A tryptophan on a strand of the target, a Fibrobacter succinogenes major paralogous domain-containing protein from Bacteroidota, was the most distinctive residue of the site addressed by a 94-residue minibinder. All structures and binding outcomes described here were computed, and none was checked by experiment.

Target sequence: MRIRSLQTILPVILLLFTSGTGDEGIRIGKQTWMNRNLEVEQFSNGTRIKQAKTEDEWLDAGAKGEPVWCYYEFDDKLGKPYGKLYNWYAVSHPSGLAPSGWRIPEVDDYLKLMEEFGGKDSCALVLKNTDGWSGRKKGNGSNASGFSALPGGMVDDAGWFGLEGYFGGWWTASTDSTGKPVMVGLDFAHTGATFTSEDKSFGYAVRCIQGK

Starting binder sequence: MSRYPEGVSKEVRELAERVEKRFEEIKRIFVKTGGDSKLARKLLVELYRPIGKEARKIVRDPEEKRSLVEWVKEMRAEFFDFVEEELERMKRRQ

The two are predicted to dock like this:
Amino acid sequence: MRIRSLQTILPVILLLFTSGTGDEGIRIGKQTWMNRNLEVEQFSNGTRIKQAKTEDEWLDAGAKGEPVWCYYEFDDKLGKPYGKLYNWYAVSHPSGLAPSGWRIPEVDDYLKLMEEFGGKDSCALVLKNTDGWSGRKKGNGSNASGFSALPGGMVDDAGWFGLEGYFGGWWTASTDSTGKPVMVGLDFAHTGATFTSEDKSFGYAVRCIQGK
Amino acid sequence: MSRYPEGVSKEVRELAERVEKRFEEIKRIFVKTGGDSKLARKLLVELYRPIGKEARKIVRDPEEKRSLVEWVKEMRAEFFDFVEEELERMKRRQ
């Protein structure tokens, strides 16, 4: 019986640590995901996306069906670590929210991500970041996936914020059978992820996936 | 901890009372369902929708808004402390 040496293990460890696709991407199974939430302020054609800095500006954009983004609590310092919250009108905009080489993930893209880690009901521990989640450190994940999910919360259609530290939500490019947009959520206590149909005027983060 | 935001109109206080009742209702549902955090999150989102829209109709000045916002943040923190405590209690019974 041959005993496998430390040298056999070393190439495997190196491949795991260098399997990313560059400074902005992380390979997870057969997919490559952005390693942080989206932070663009312009569509792909160069048109600027309006920043809401007040409740009235957020509400006005939603009422008019116009694209908008904000930081959590309209506070650059608090919100920047979580990336930007975008309304659906930004996500679905024909000018293209995702940077060149990236796209907005569909529900199926998230399901495939989750299957790498035991499926929708078991994936939270390995997707969540190692800090930032509430629950007396019990809400934190292992980040074994490298996805580094952050609990950036949400903004509602009236410009009210909630759930920072307890919940992270991400838009998908998918809509349900009634045409409502779908978002994916992780929370501090649940062992899995949820998909929820949501109003177009709500704000969630976006995490892009590589591809066309 | 105060059950009302301080220095607010009767209308804002009545809104705060409804919000408090909803937090207490959600706590009871969390316990009754054996700690179903997915359901509790869904109910919290449903609570947030009417607060923002209703508050905009009745809040008259920035100080009143700040008082209500800070009070809601405190109620939310209390709720998540409750959730953590109940999850710990459920573990000890196993």
């Amino acid at each position: 019986m041959r005993i496998r040496s430390l040298q056999t293990i070393l190439p495997v460890i190196l491949l795991l640590f260098t399997s990313g696709t560059g400074d902005e991407g992380i390979r997870i199974g057969k997919q490559t995901w952005m390693n942080r939430n989206l932070e663009v302020e312009q569509f792909s054609n160069g048109t600027r996306i309006k920043q809401a800095k007040t409740e009235d500006e957020w509400l006005d954009a939603g009422a008019k069906g116009e694209p908008v983004w904000c930081y959590y609590e309209f506070d650059d310092k608090l919100g920047k670590p979580y990336g930007k919250l975008y309304n659906w009108y930004a996500v679905s905009h024909p000018s293209g929210l995702a940077p060149s080489g990236w796209r907005i993930p569909e529900v199926d893209d998230y399901l495939k991500l989750m299957e790498e880690f035991g499926g929708k009901d078991s994936c939270a521990l390995v997707l969540k970041n190692t800090d930032g989640w509430s629950g007396r450190k019990k809400g934190n994940g292992s980040n074994a996936s490298g996805f580094s999910a952050l609990p950036g919360g949400m903004v509602d259609d009236a410009g009210w914020f909630g759930l920072e530290g307890y919940f992270g939500g991400w838009w998908t490019a998918s809509t349900d059978s009634t045409g409502k947009p779908v978002m994916v959520g992780l929370d501090f206590a649940h062992t899995g992820a949820t998909f929820t149909s949501e109003d177009k005027s709500f704000g969630y983060a976006v995490r892009c996936i590589q591809g066309k | 901890m105060s059950r009302y935001p301080e220095g607010v109109s009767k209308e804002v206080r009545e809104l705060a009372e409804r919000v408090e009742k909803r937090f207490e209702e959600i706590k009871r549902i969390f316990v009754k369902t054996g700690g179903d955090s997915k359901l509790a999150r869904k109910l919290l989102v449903e609570l947030y929708r009417p607060i923002g829209k209703e508050a905009r109709k009745i809040v008259r000045d920035p100080e009143e808004k700040r008082s209500l916002v800070e009070w809601v943040k405190e109620m939310r923190a209390e709720f998540f402390d409750f959730v953590e405590e109940e999850l710990e209690r459920m573990k000890r019974r196993q």

The starting binder met the target through helices 2 and 3, surrounding that tryptophan, W160, with I51, A55, L68 and V69. Binder F80 lay against target L163, Y166 and F188, while binder R49, K53, R56, K65 and K73 formed salt bridges with acidic target residues. Each candidate carried one substitution in the best design so far and was compared with that design.

## Candidate 1: A77D

A77D, in helix 3, left predicted binding essentially unchanged. The alanine had no stable contact with the target, whereas the aspartate formed a hydrogen bond to target Y166. Other contacts appeared nearby and binder E88 lost its salt bridge to target K138, with no clear net benefit. The starting design was retained.

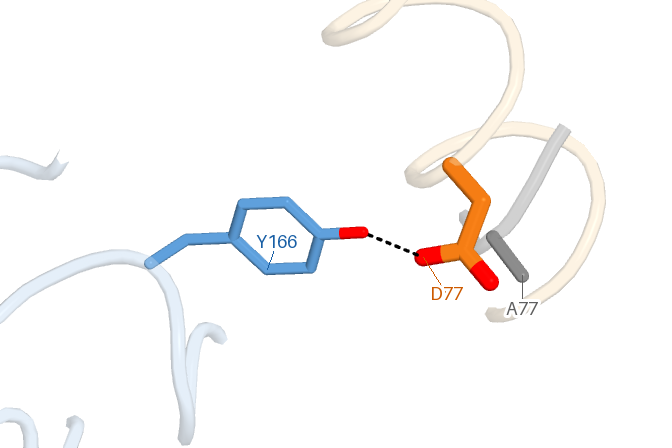
A77D beside target Y166, with the old side chain in gray, the new one in orange and the target residue in blue. Here and below, any dashes link polar atoms that lie close in one sampled model; the text goes by what most predictions agree on, which may be fewer bonds.

## Candidate 2: K42Q

Predicted binding was also about the same with K42Q, in helix 2, which was not kept. Neither lysine nor glutamine engaged the target consistently, suggesting that this charge contributed little. Binder Y48 lost contact with target L163 at no evident cost.

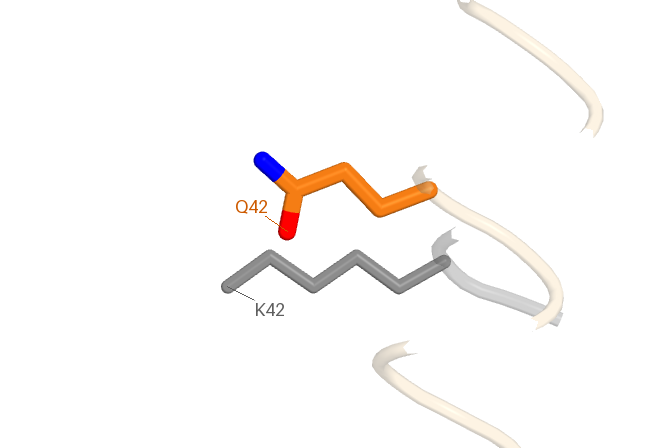
K42Q, with no target residue near enough to be drawn.

## Candidate 3: A55W

The helix 2 substitution A55W was computed to be roughly neutral and was set aside. Like the alanine, the new tryptophan rested against target W160, but binder L68 lost its contact with that ring, and binder Y48 and E88 also lost partners. The larger side chain may simply have traded one set of contacts for another.

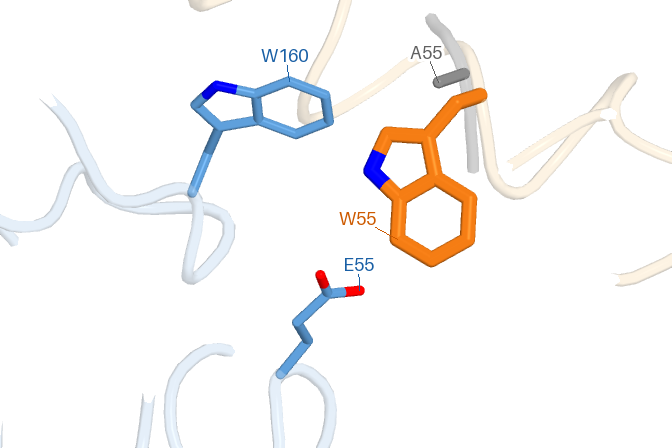
A55W with target E55 and W160.

## Candidate 4: E88D

E88D, in helix 3, had little effect on computed binding and was not adopted. The shorter aspartate gave up the glutamate's salt bridge to target K138. Binder E85 formed one with target R136, which may have offset the loss.

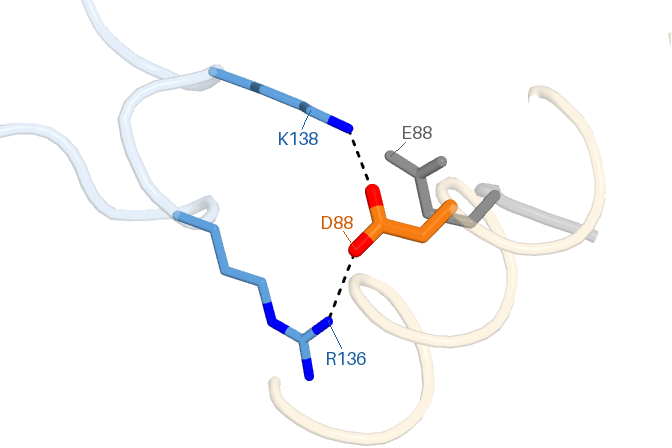
E88D with target R136 and K138.

## Candidate 5: V45N

With V45N, in helix 2, predicted binding stayed about level. The valine had only grazed target L163 and F202, and the polar asparagine made no lasting contact, so there was probably little to lose here. Contacts from binder Y48 to target L163 and binder V83 to target F188 also lapsed. The starting design remained the best so far.

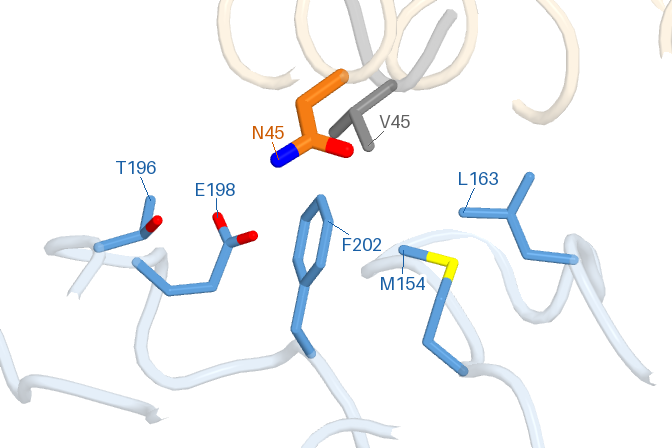
V45N among target M154, L163, T196, E198 and F202.

## Candidate 6: P50A

P50A, in helix 2, was predicted to boost binding greatly and was carried forward. Neither residue contacted the target steadily, but their neighbors changed. Binder V45 settled against target F202, and binder R49 gained contact with target D156 and exchanged its salt bridge to E198 for one to D157, which binder K53 released. Proline lacks a backbone amide hydrogen and tends to bend helices, so its removal may have let this segment fit the target better.

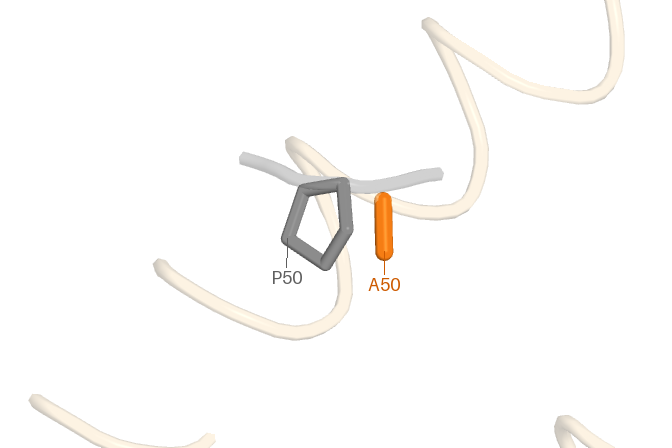
P50A, with no target residue within drawing range.

## Candidate 7: S37Q

Computed binding went up with S37Q, in helix 2. The serine had only brushed target D187 and H190, whereas the glutamine lay against A189 and H190 and hydrogen-bonded to their backbone. Binder R41 also gained contact with target D187. The longer side chain apparently brought a polar group within reach of the target loop, and S37Q joined P50A in the best design so far.

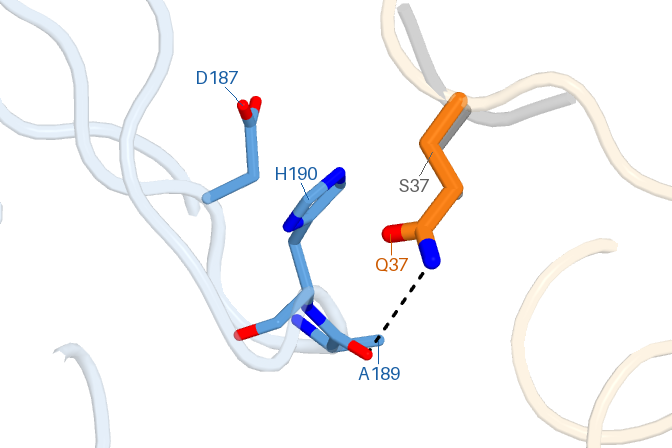
S37Q with target D187, A189 and H190.

## Candidate 8: V45Y

V45Y was predicted to diminish binding severely and was discarded. The helix 2 valine now rested against target F202, but the tyrosine variant could not be placed reliably on the target. Since the smaller asparagine had been tolerated, albeit before P50A, crowding by the aromatic ring was a plausible cause.

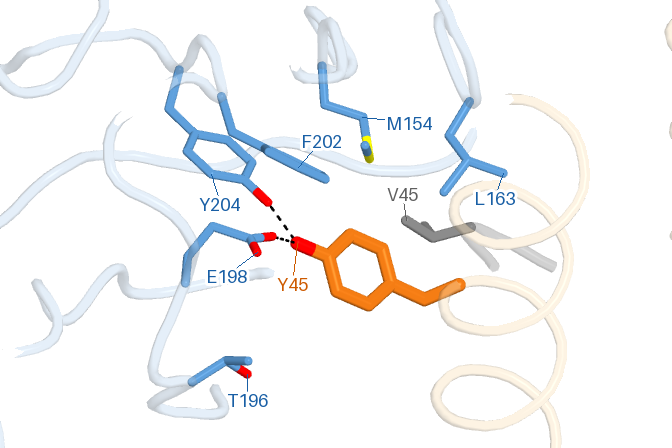
V45Y among target M154, L163, T196, E198, F202 and Y204.

## Candidate 9: R56I

Predicted binding was sharply reduced by R56I, in helix 2, so the arginine stayed. It had formed salt bridges with E55 and D56 on a target helix, which an uncharged isoleucine could not replace. That loss probably mattered, although the modelled complex was too uncertain to show the new contacts.

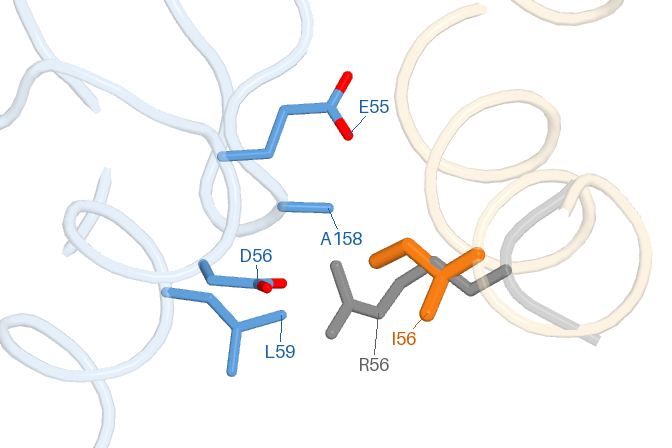
R56I with target E55, D56, L59 and A158.

## Candidate 10: K65H

K65H, in helix 3, was computed to be highly unfavorable and was dropped. The lysine had paired with target E55 while lying against W160, and no dependable binding arrangement emerged with histidine. Shorter and mostly uncharged at neutral pH, histidine was presumably ill suited to this double role.

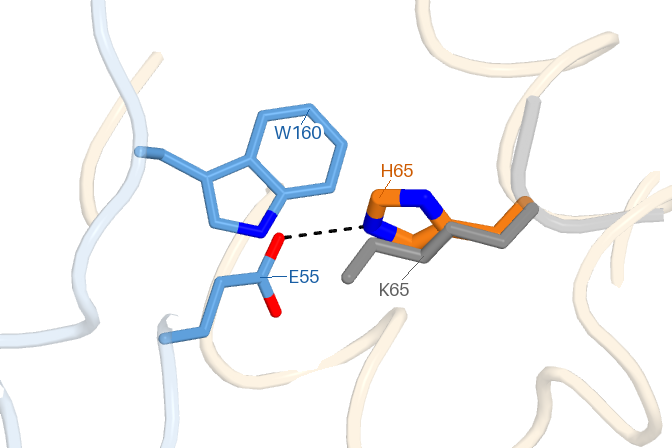
K65H with target E55 and W160.

## Candidate 11: L68H

With L68H, in helix 3, computed binding went down steeply, and the leucine was retained. It had made only light contact with target W160, and the histidine variant gave no trustworthy complex. So slight a contact did not explain the size of the loss, though a polar ring may have fitted poorly beside the tryptophan.

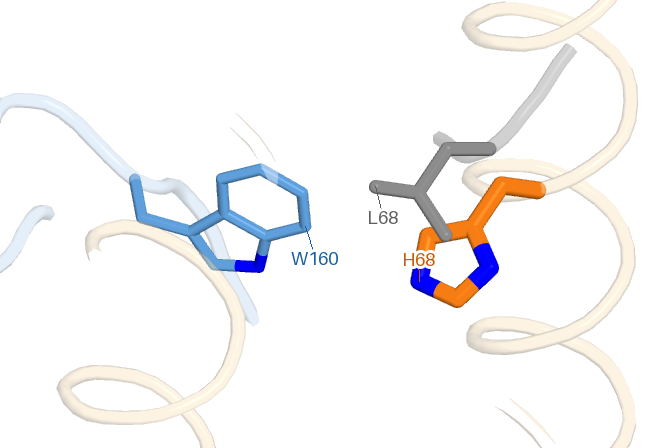
L68H beside target W160.

## Candidate 12: R56M

R56M was predicted to diminish binding greatly and was not kept. The variant's position on the target was uncertain. Methionine is flexible and suits a helix, but like isoleucine it cannot reproduce the arginine's salt bridges to target E55 and D56. Together, the two substitutions suggested that this position needed its positive charge.

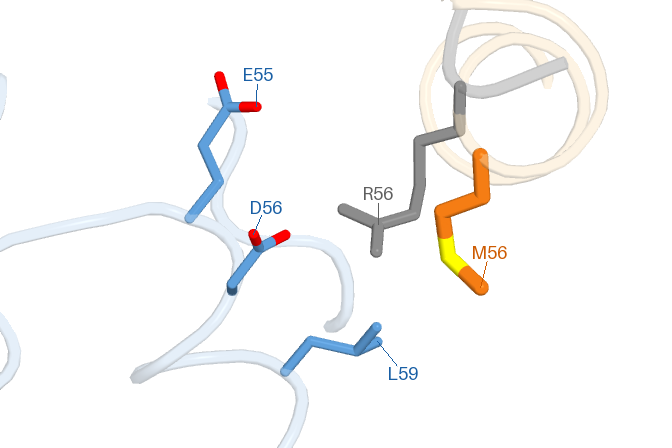
R56M with target E55, D56 and L59.

## Candidate 13: L68F

Predicted binding was much reduced with L68F, which was rejected. The phenylalanine engaged target W160 more fully than leucine had, and binder A55 also gained contact with that ring. However, binder K38 lost its hydrogen bond to the backbone of target F195, and binder R41 lost contact with target L163. Taken with L68H, this suggested that a rigid ring here, polar or not, disturbed the seating of the binder.

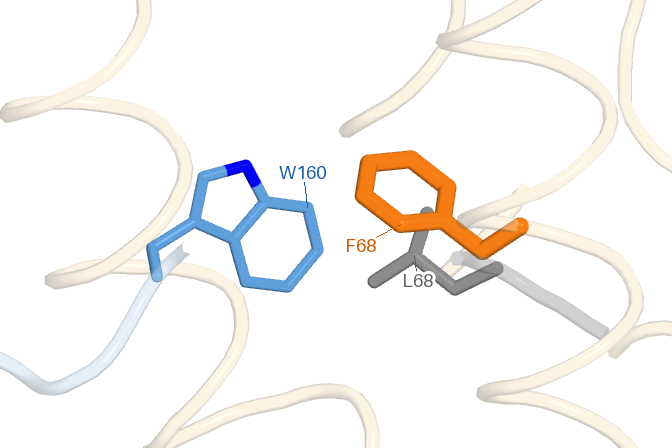
L68F beside target W160.

## Candidate 14: R49F

The helix 2 substitution R49F was computed to be strongly unfavorable. The arginine had lain against target D156 and F202 and formed salt bridges with D157 and D199. No reliable complex was obtained with phenylalanine, which probably matched this acidic patch poorly despite the aromatic neighbor. The best design so far still carried only P50A and S37Q.

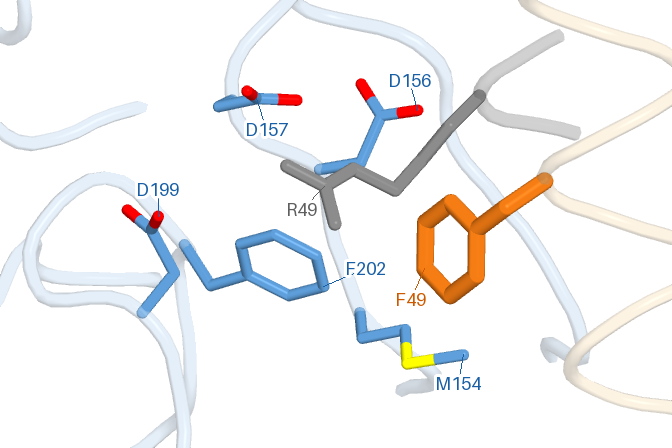
R49F among target M154, D156, D157, D199 and F202.

## Candidate 15: R76E

Predicted binding was greatly improved by R76E, in helix 3, and the substitution was carried forward. The arginine had only skimmed target Y72, G162, L163 and Y166, whereas the glutamate hydrogen-bonded to the L163 backbone and nestled against L163 and Y166. Elsewhere, the backbone of binder R49 gained a hydrogen bond to target D156, and binder V72 met target W160. Unlike an arginine side chain, a carboxylate can accept a hydrogen bond from a backbone amide, which may have anchored the helix to this loop.

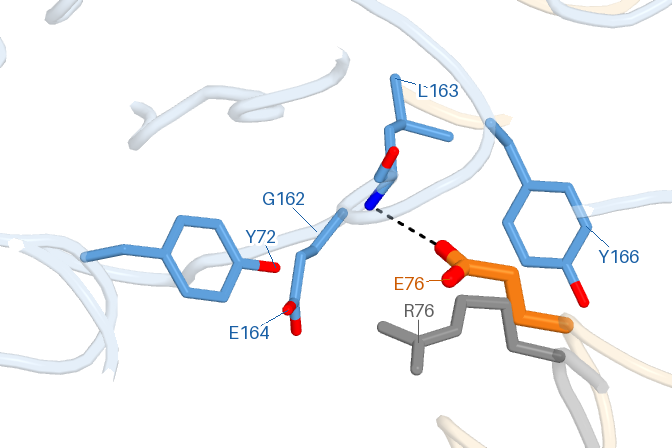
R76E among target Y72, G162, L163, E164 and Y166.

## Candidate 16: A77D

A77D, now made alongside S37Q, P50A and R76E, again left predicted binding about unchanged and was not adopted. The aspartate turned the alanine's marginal contact with target Y166 into a hydrogen bond. Binder K91 also came near the like-charged target K138, but the similar earlier result suggested that the hydrogen bond itself added little.

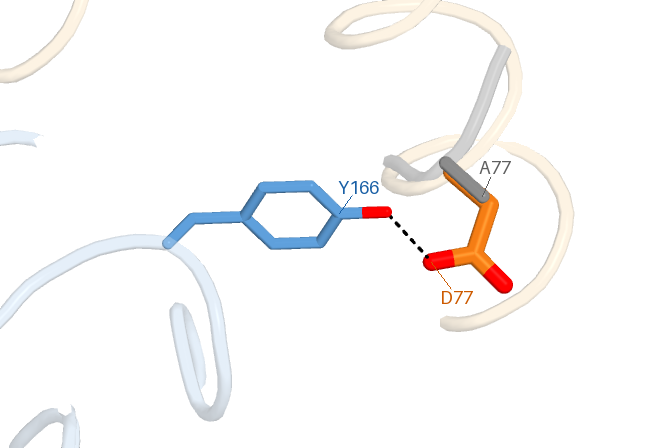
A77D beside target Y166.

## Candidate 17: E85L

E85L, in helix 3, made no appreciable difference to computed binding and was not kept. The glutamate had no persistent target contact, and the leucine only just reached target R136, consistent with a peripheral position.

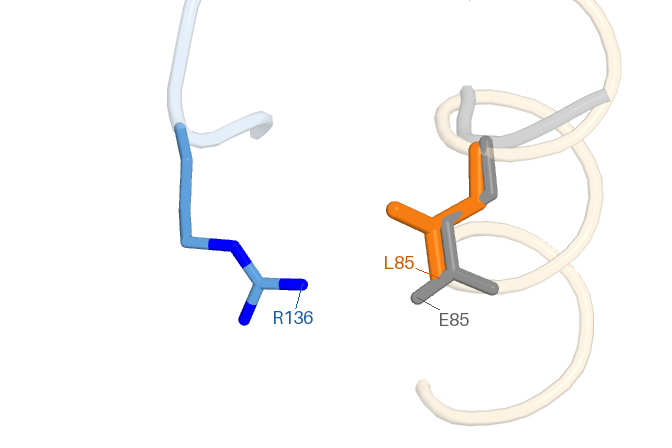
E85L beside target R136.

## The resulting design and the target's preferences

The best design overall combined S37Q, P50A and R76E. Its predicted binding was far better than that of the starting design, and its interface was modelled with confidence.

Final binder sequence: MSRYPEGVSKEVRELAERVEKRFEEIKRIFVKTGGDQKLARKLLVELYRAIGKEARKIVRDPEEKRSLVEWVKEMEAEFFDFVEEELERMKRRQ

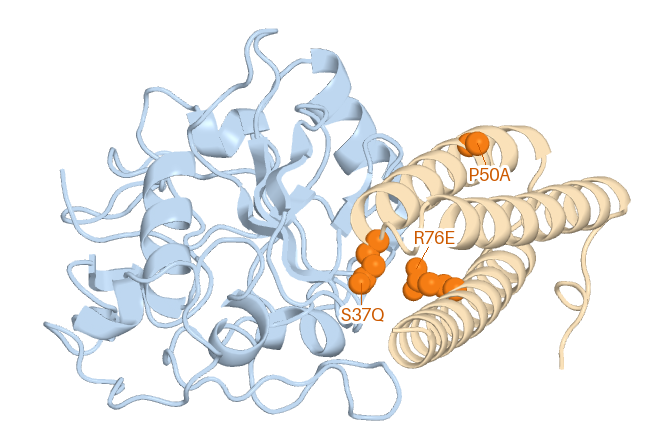
The whole final complex, with the target in pale blue, the binder in pale orange and the side chains that differ from the start as orange spheres.

The predictions favored a binder that enclosed target W160 with Y48 and the aliphatic I51, L68, V69 and V72, and covered the target's L163, Y166 and F188 patch with the hydrophobic F80 and V83. Of these binder positions, only 68 was varied, and leucine was preferred. Long, positively charged side chains were favored opposite the acidic patches: binder R49 at target D157 and D199, binder R56 at target E55 and D56, and binder K65 at target E55. Binder K38, R41, K73 and E84 made further contacts but were not tested.

The predictions also favored polar side chains able to reach the backbone of target loops, namely glutamine at binder position 37 and glutamate at 76, together with alanine over proline at 50. The substitutions tried at binder positions 42, 55, 77, 85 and 88 offered no clear gain, even when they added a contact. The changes to avoid, by these predictions, were removing the positive charge at 49, 56 or 65 and placing an aromatic ring at 45 or 68.